# Mutations in a nanobody against an FeS cluster biogenesis domain-containing protein

The target was an FeS cluster biogenesis domain-containing protein.

Target sequence: MLTMTENAILVIRDLANQQDVAEAGGLRIAADTDAGSLSIELVEQPIQGDQVVDNQGARIFLDSDAAELLNDTSMDATVDDEGIVQFGFTEQE

Starting nanobody, numbered sequentially along the chain: EVQLVESGGGVVQPGRSLRLSCAASGFTISNYDMHWVRQAPGKGLEWIGNIDSGGSTEYNPSLKSLVTISRDDSTNTLYLQMNSLRAEDTAIYYCARGVNVNLPGIVAYDYWGKGTLVTVSS

This is the structural model for those sequences.
Amino acid sequence: MLTMTENAILVIRDLANQQDVAEAGGLRIAADTDAGSLSIELVEQPIQGDQVVDNQGARIFLDSDAAELLNDTSMDATVDDEGIVQFGFTEQE
Amino acid sequence: EVQLVESGGGVVQPGRSLRLSCAASGFTISNYDMHWVRQAPGKGLEWIGNIDSGGSTEYNPSLKSLVTISRDDSTNTLYLQMNSLRAEDTAIYYCARGVNVNLPGIVAYDYWGKGTLVTVSS
Repeated sequence: MLTMTENAILVIRDLANQQDVAEAGGLRIAADTDAGSLSIELVEQPIQGDQVVDNQGARIFLDSDAAELLNDTSMDATVDDEGIVQFGFTEQE
Repeated sequence: EVQLVESGGGVVQPGRSLRLSCAASGFTISNYDMHWVRQAPGKGLEWIGNIDSGGSTEYNPSLKSLVTISRDDSTNTLYLQMNSLRAEDTAIYYCARGVNVNLPGIVAYDYWGKGTLVTVSS
């Protein structure tokens, strides 16, 4: 199951708050099965069938393909001095 | 299996130039935004820049005059050229595959290399 670091939790909650996303909203991660690539967007609610990962109000919604690809994965976030948010996915051991 | 392998790091003197390589396998790099990031000792990740699928580059404004990102599609290899190296450029340098993000000011990476260490020392 995808996990979030403490930094990722804080950043995701902050993004949802700044963008005035509904309380049911969060980051949606979808997989393009053609190249195994991912896309991320901020949504007002999950799509039916999405896996929901909620940690302390930080919400990630995964389509079935993304849920499989990101199994045993950790999501981290950093914010640099210029305000750029960087999300990263790393394999759990 | 997606893999990214950085190479070309080492100890260099200040003022010298260095080119890092990132060999990609399991995917075609020209289909993705590809990024260079670095982490200096005791510091967070610093974004260096990227090259998009169309070949357009974007750089961290503080590094723009010192770095150039390129790729060779025939060898599936990403490059970082660094010039006029300084002690503060000492870091582990990573290449990373970008994720499509529909939000300004946000980048995301789904695969990383293990990094290559660059030490700039007299």

All structures and outcomes described here were computed rather than measured.

## p.Tyr109Asn and p.Asp110Asn

The mutant carrying p.Tyr109Asn and p.Asp110Asn, both in the binder's CDR3 loop, was predicted to lose much of the starting affinity. Tyr109 had lain against target Gln86 and hydrogen-bonded to it, while pairing with the backbone of target Phe87 and Phe89. Binder Asp110 had only grazed the target. No reliable complex emerged, possibly because asparagine could not replace the tyrosine ring. The starting design remained the template, the best design so far.

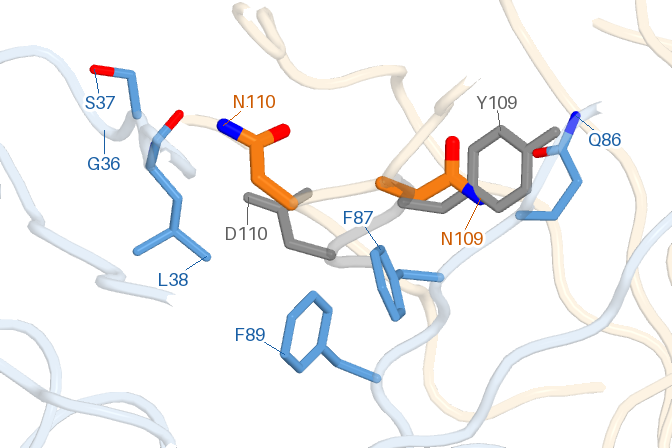
p.Tyr109Asn and p.Asp110Asn near target Leu38, Gln86 and Phe89, with old side chains gray, new ones orange and target residues blue. These views use one predicted model apiece and draw its polar contacts as dashes; some don't hold up in repeat predictions, and the text doesn't count them.

## p.Asn100Ser and p.Tyr109Ile

With p.Asn100Ser and p.Tyr109Ile introduced into CDR3, predicted affinity fell sharply. Binder Asn100 had paired with another target strand through the backbone of Leu38 and Ile40, resting against Ser39 between them. Both replacements could in principle keep backbone hydrogen bonds, so side-chain fit may have mattered, but the mutant's placement was too uncertain to tell. Neither was kept.

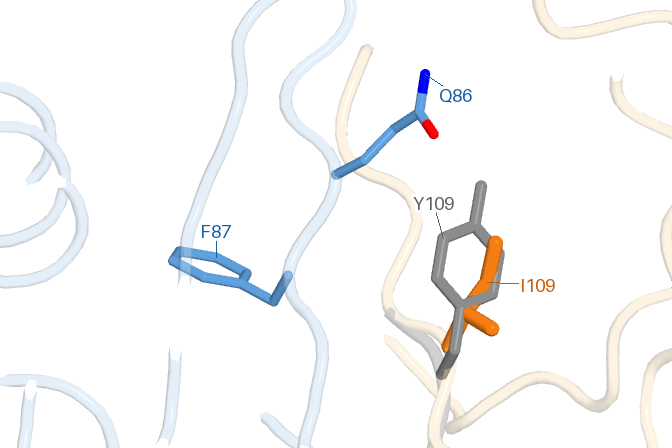
p.Tyr109Ile beside target Gln86 and Phe87.

## p.Val99Leu and p.Tyr109Leu

For the p.Val99Leu and p.Tyr109Leu mutant, binding was expected to be far weaker than the template's. Val99, in CDR3, had nestled against target Leu38, Ser39 and Ile40. Leucine branches farther from the backbone than valine and lacks tyrosine's ring and hydroxyl. Either difference could have mattered, as no dependable binding mode was found. The template stood.

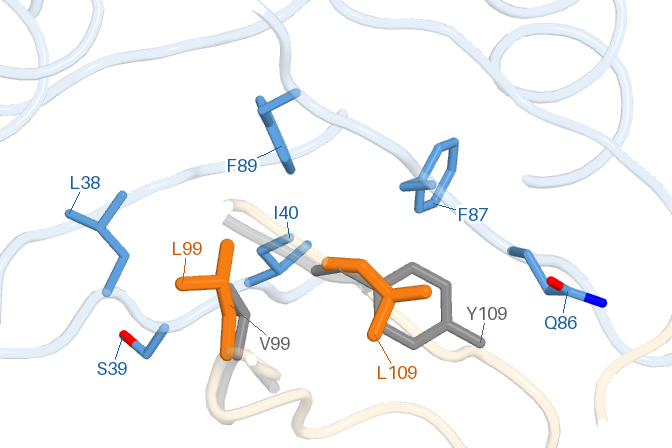
p.Val99Leu and p.Tyr109Leu with target Leu38, Ile40, Gln86 and Phe89.

## p.Val101Pro and p.Val107Ile

Binding was modelled for p.Val101Pro and p.Val107Ile, which together hurt it. Within CDR3, Val101 had touched target Ile40, and Val107 had paired with the backbone of target Val85 and Phe87. The mutant could not be placed reliably and was dropped. Proline restricts the backbone and lacks an amide hydrogen, so it may have distorted the strand pairing next to it.

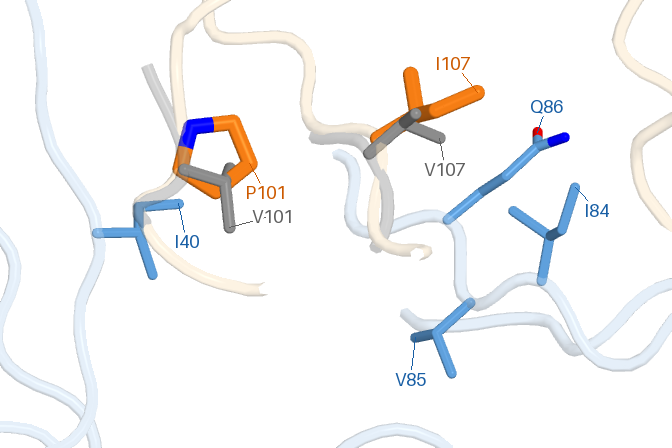
p.Val101Pro and p.Val107Ile with target Ile40, Ile84, Val85 and Gln86.

## p.Ile106Val and p.Val107Ile

Predicted affinity following p.Ile106Val and p.Val107Ile turned out higher. The smaller Val106 preserved CDR3's contacts with target Leu15, Val85 and Phe87. Ile107 kept its backbone bonds but leaned on target Ile84 instead of Gln86, plausibly a better partner for a hydrocarbon side chain. Its presence here also pointed to proline as the previous mutant's likelier problem. Both mutations entered the template.

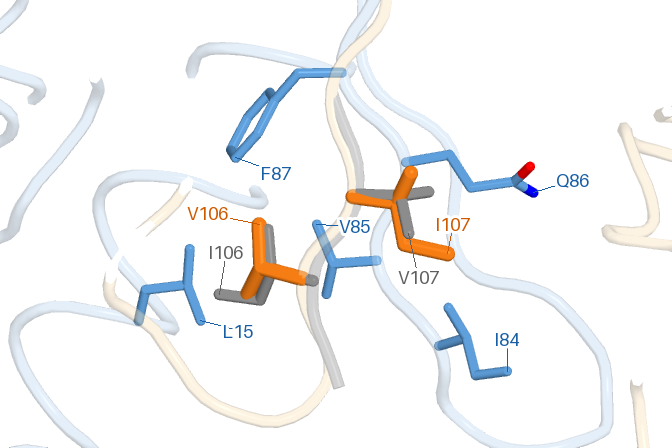
p.Ile106Val and p.Val107Ile among target Leu15, Ile84, Val85 and Phe87.

## p.Val101Ile and p.Asp110Phe

Introducing p.Val101Ile and p.Asp110Phe raised the binder's computed affinity. Ile101 retained target Ile40 and also reached target Phe87. Where Asp110 had merely brushed the surface, Phe110 settled against target Leu38, Leu70, Thr73 and Phe89, a largely nonpolar patch that probably suited a ring better than a charge.

Framework residues Leu45 and Trp47 gained hydrogen bonds to target Thr78 and Gln86, respectively, while binder Val106 lost target Leu15. Both mutations were carried forward, their separate contributions unknown.

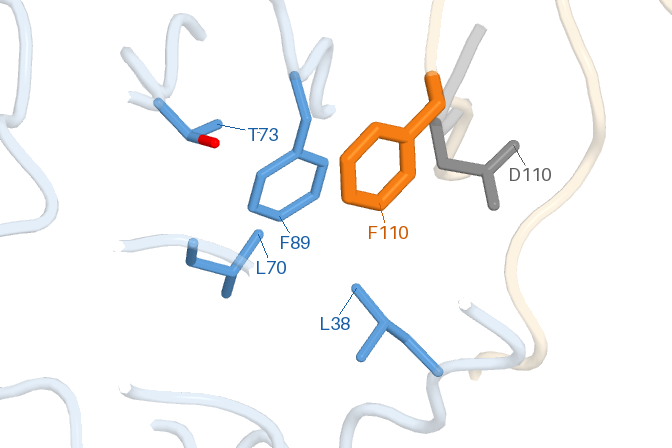
p.Asp110Phe with target Leu38, Leu70, Thr73 and Phe89.

## p.Arg97Gly and p.Asn100Asp

The p.Arg97Gly and p.Asn100Asp mutant was predicted to lose a great deal of affinity. Arg97, at the base of CDR3, had hydrogen-bonded to the backbone of target Gly36, whereas glycine made no lasting contact. Asp100 kept asparagine's contacts, but the recently gained framework bonds disappeared. These losses, perhaps with added flexibility and a more negative charge, apparently outweighed gains such as a backbone bond between binder Gly98 and target Leu38. The template was unchanged.

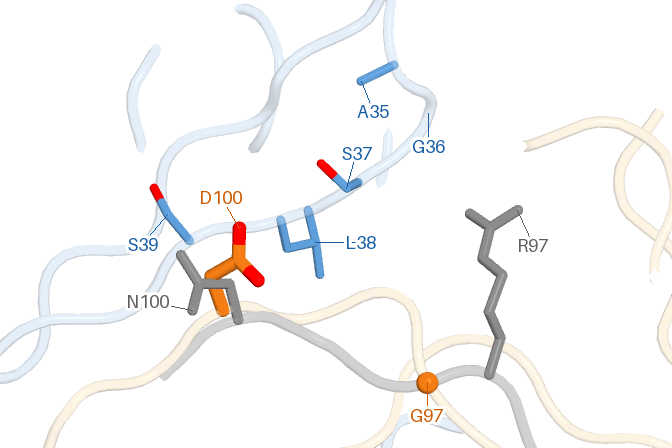
p.Arg97Gly and p.Asn100Asp along target Ala35 to Ser39.

## p.Val99Tyr and p.Tyr109Phe

With p.Val99Tyr and p.Tyr109Phe introduced, modelled affinity fell steeply. Val99 had fitted against target Leu38 and Ile40, where tyrosine may have been too bulky. Phe109 kept a ring but lacked the hydroxyl available for bonding to target Gln86. Without a trustworthy structure, neither explanation could be confirmed, and the pair was set aside.

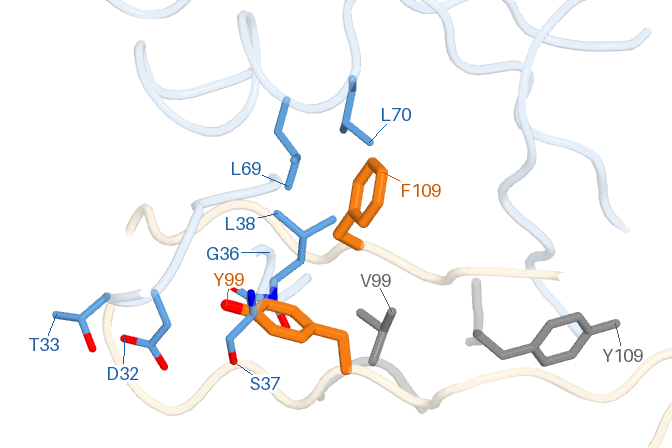
p.Val99Tyr and p.Tyr109Phe, laid onto the template's pose, with target Ser37, Leu38, Leu69 and Leu70.

## p.Ile29Phe, p.Val99Ile and p.Phe110Trp

For the mutant combining p.Ile29Phe, p.Val99Ile and p.Phe110Trp, binding was expected to be stronger than the template's. Ile99 kept valine's branching and its contacts with target Leu38 and Ile40, and added target Phe89. Trp110 stayed on target Leu38, Leu70 and Phe89 while exchanging Thr73 for Leu69 in the target helix. Together they may have filled the nonpolar surface more fully.

In CDR1, Tyr32 gained packing and a hydrogen bond with target Ser37, although position 29 made no persistent contact before or after. All three mutations joined the template.

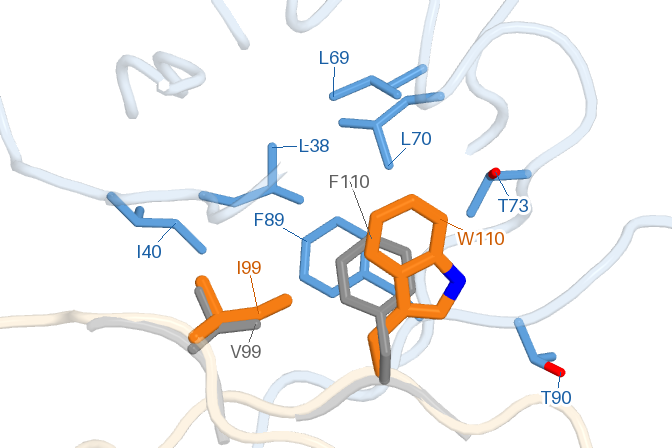
p.Val99Ile and p.Phe110Trp among target Leu38, Ile40, Leu69, Leu70 and Phe89.

## p.Asn100Gln and p.Ala108Arg

Binding was modelled for p.Asn100Gln and p.Ala108Arg, which hurt it severely. Ala108, in CDR3, had lightly touched target Ile40 and Phe87, hydrophobic neighbours unlikely to welcome a long, charged arginine. Glutamine lengthened the side chain that had rested on target Ser39. No convincing complex was obtained to distinguish these effects, and neither mutation was retained.

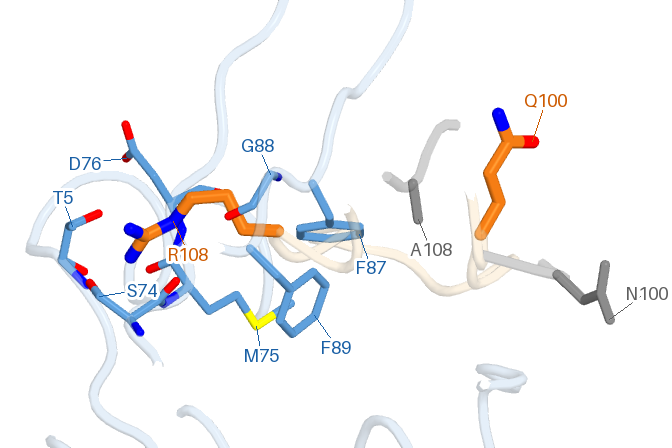
p.Asn100Gln and p.Ala108Arg, laid onto the template's pose, with target Met75, Asp76, Phe87 and Phe89.

## p.Leu103Phe and p.Ile107Pro

Computed affinity following p.Leu103Phe and p.Ile107Pro turned out far lower. In CDR3, Leu103 had contacted target Leu42, and Ile107 had paired with the backbone of target Val85 and Phe87. Proline cannot donate a backbone hydrogen bond, making broken pairing a plausible cause, though the binding mode was unresolved and the larger Phe103 may have contributed. Both were discarded.

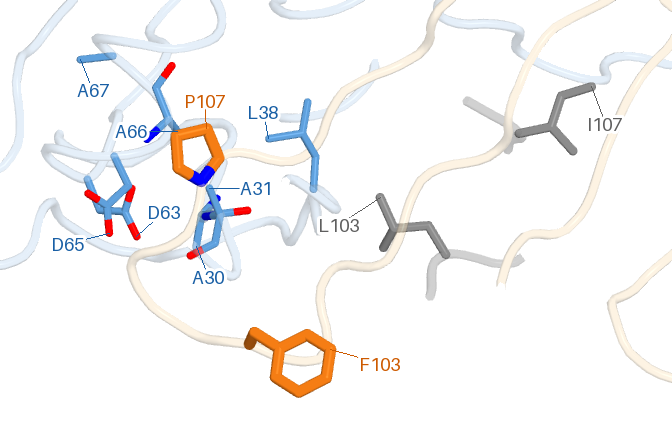
p.Leu103Phe and p.Ile107Pro, laid onto the template's pose, with target Ala30, Leu38, Asp63 and Ala66.

## p.Ile99Trp and p.Val106Ile

Introducing p.Ile99Trp and p.Val106Ile greatly lowered predicted affinity. Both side chains grew, yet touched less: Trp99 kept target Leu38 but lost Ile40 and Phe89, and Ile106 kept target Phe87 but lost Val85. Binder Tyr32 also lost its bonds to target Ala35 and Ser37. Since the starting design had accommodated Ile106, an oversized Trp99 seemed the likelier cause. The template stayed as it was.

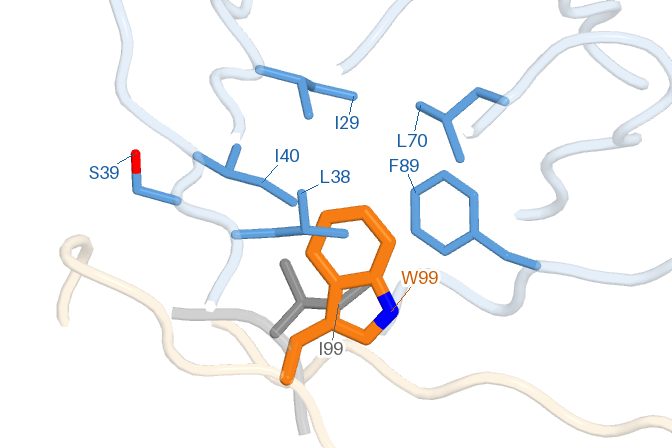
p.Ile99Trp beside target Leu38, Ile40 and Phe89.

## p.Ile99Arg, p.Ala108Trp and p.Tyr109Asp

The p.Ile99Arg, p.Ala108Trp and p.Tyr109Asp mutant was predicted to suffer a large loss of affinity. It put a charge where Ile99 had met target Leu38, Ile40 and Phe89, added bulk at binder position 108, and removed the ring beside target Gln86 and Gly88. Any of these could explain why no well-defined complex appeared. None was adopted.

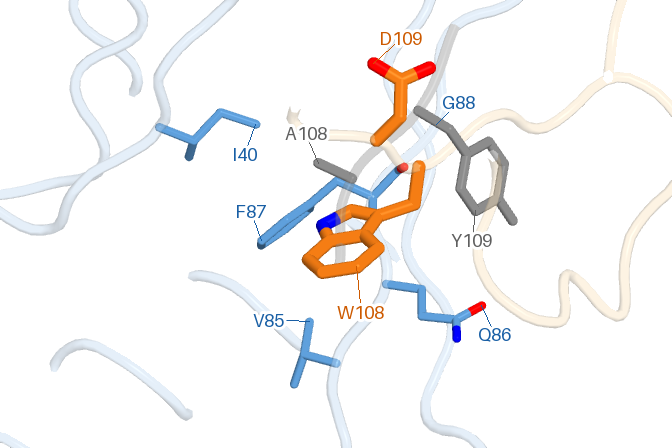
p.Ala108Trp and p.Tyr109Asp with target Ile40, Gln86, Phe87 and Gly88.

## p.Ile99Leu and p.Trp110Glu

With p.Ile99Leu and p.Trp110Glu introduced, expected affinity fell far below the template's. Leu99 no longer reached target Ile40. Glu110 lost target Leu69 and Leu70 and only skimmed Leu38 and Phe89, consistent with a carboxylate being ill suited to that patch. A backbone bond between binder Asn102 and target Ile40 appeared without offsetting the losses, and the mutant was rejected.

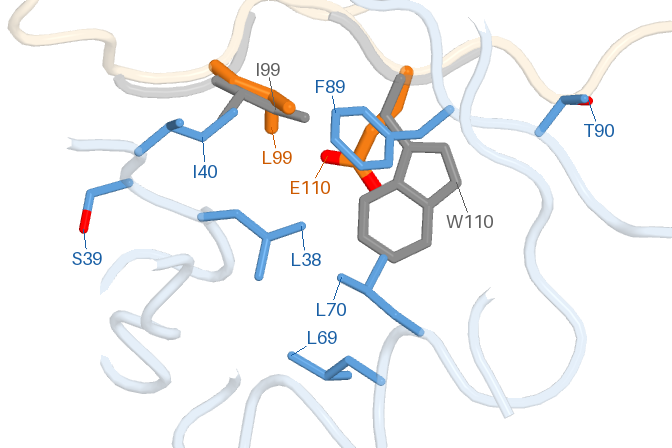
p.Ile99Leu and p.Trp110Glu among target Leu38, Ile40, Leu69, Leu70 and Phe89.

## p.Ile101Val and p.Tyr109Leu

For the p.Ile101Val and p.Tyr109Leu mutant, binding was expected to be much weaker. Val101 gave up target Phe87. Leu109 preserved the backbone pairing but lost the hydrogen bond to target Gln86 and the packing against Gln86 and Gly88, suggesting that pairing alone was insufficient. Binder Tyr32 and Trp47 also lost bonds to target Ala35 and Gln86, respectively. The template was retained.

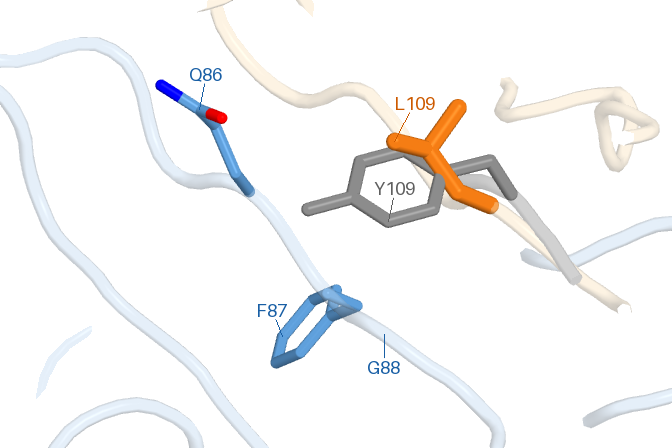
p.Tyr109Leu beside target Gln86, Phe87 and Gly88.

## p.Tyr32Leu, p.Ile101Val and p.Trp110Thr

Binding was modelled for p.Tyr32Leu, p.Ile101Val and p.Trp110Thr, which together hurt it badly. Leu32 still touched target Ser37 but, lacking a hydroxyl, made no bonds to the target backbone at Ala35 or Ser37. Val101 scarcely reached target Ile40, and Thr110 kept only target Phe89. The smaller side chains probably left too much hydrophobic surface uncovered, despite new contacts elsewhere. None was carried forward.

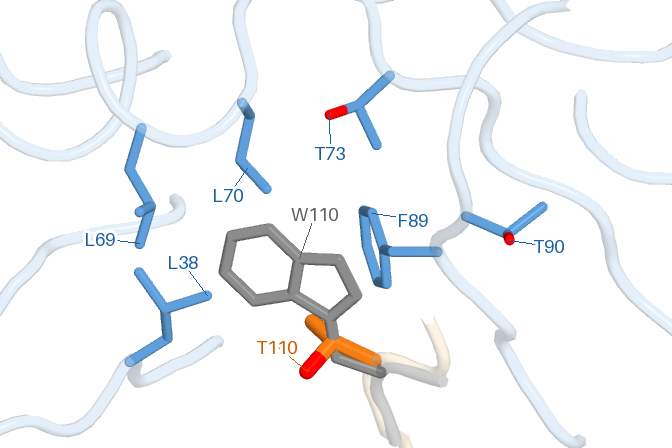
p.Trp110Thr with target Leu38, Leu69, Leu70 and Phe89.

## The resulting design and what the target favored

The best design carried p.Ile29Phe, p.Val99Ile, p.Val101Ile, p.Ile106Val, p.Val107Ile and p.Asp110Trp. It was predicted to bind far better than the starting nanobody, with a confidently modelled interface.

Final sequence: EVQLVESGGGVVQPGRSLRLSCAASGFTFSNYDMHWVRQAPGKGLEWIGNIDSGGSTEYNPSLKSLVTISRDDSTNTLYLQMNSLRAEDTAIYYCARGININLPGVIAYWYWGKGTLVTVSS

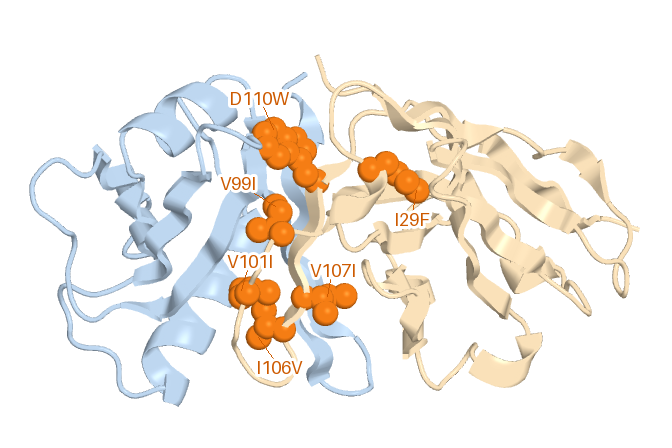
The whole final complex, with the target pale blue, the binder pale orange and side chains differing from the start as orange spheres.

The predictions favored a CDR3 that paired with target strands: binder Asn100 with target Leu38 and Ile40, and binder Gly105, Ile107, Tyr109 and Tyr111 along target Val85 to Phe89. On this scaffold they favored medium-sized, β-branched side chains, namely isoleucine at binder positions 99, 101 and 107 and valine at 106. Position 110 suited a large aromatic residue facing target Leu38, Leu69, Leu70 and Phe89. Binder Tyr32, Arg97 and Tyr109 supplied polar anchors, and every mutant replacing one of them, or Asn100, fared far worse.

The predictions disfavored proline at binder positions 101 and 107, bulk at 108, leucine, aromatics or arginine at 99, and small polar or acidic residues at 110. Because mutations were always made in combination, these preferences remained inferences about individual positions.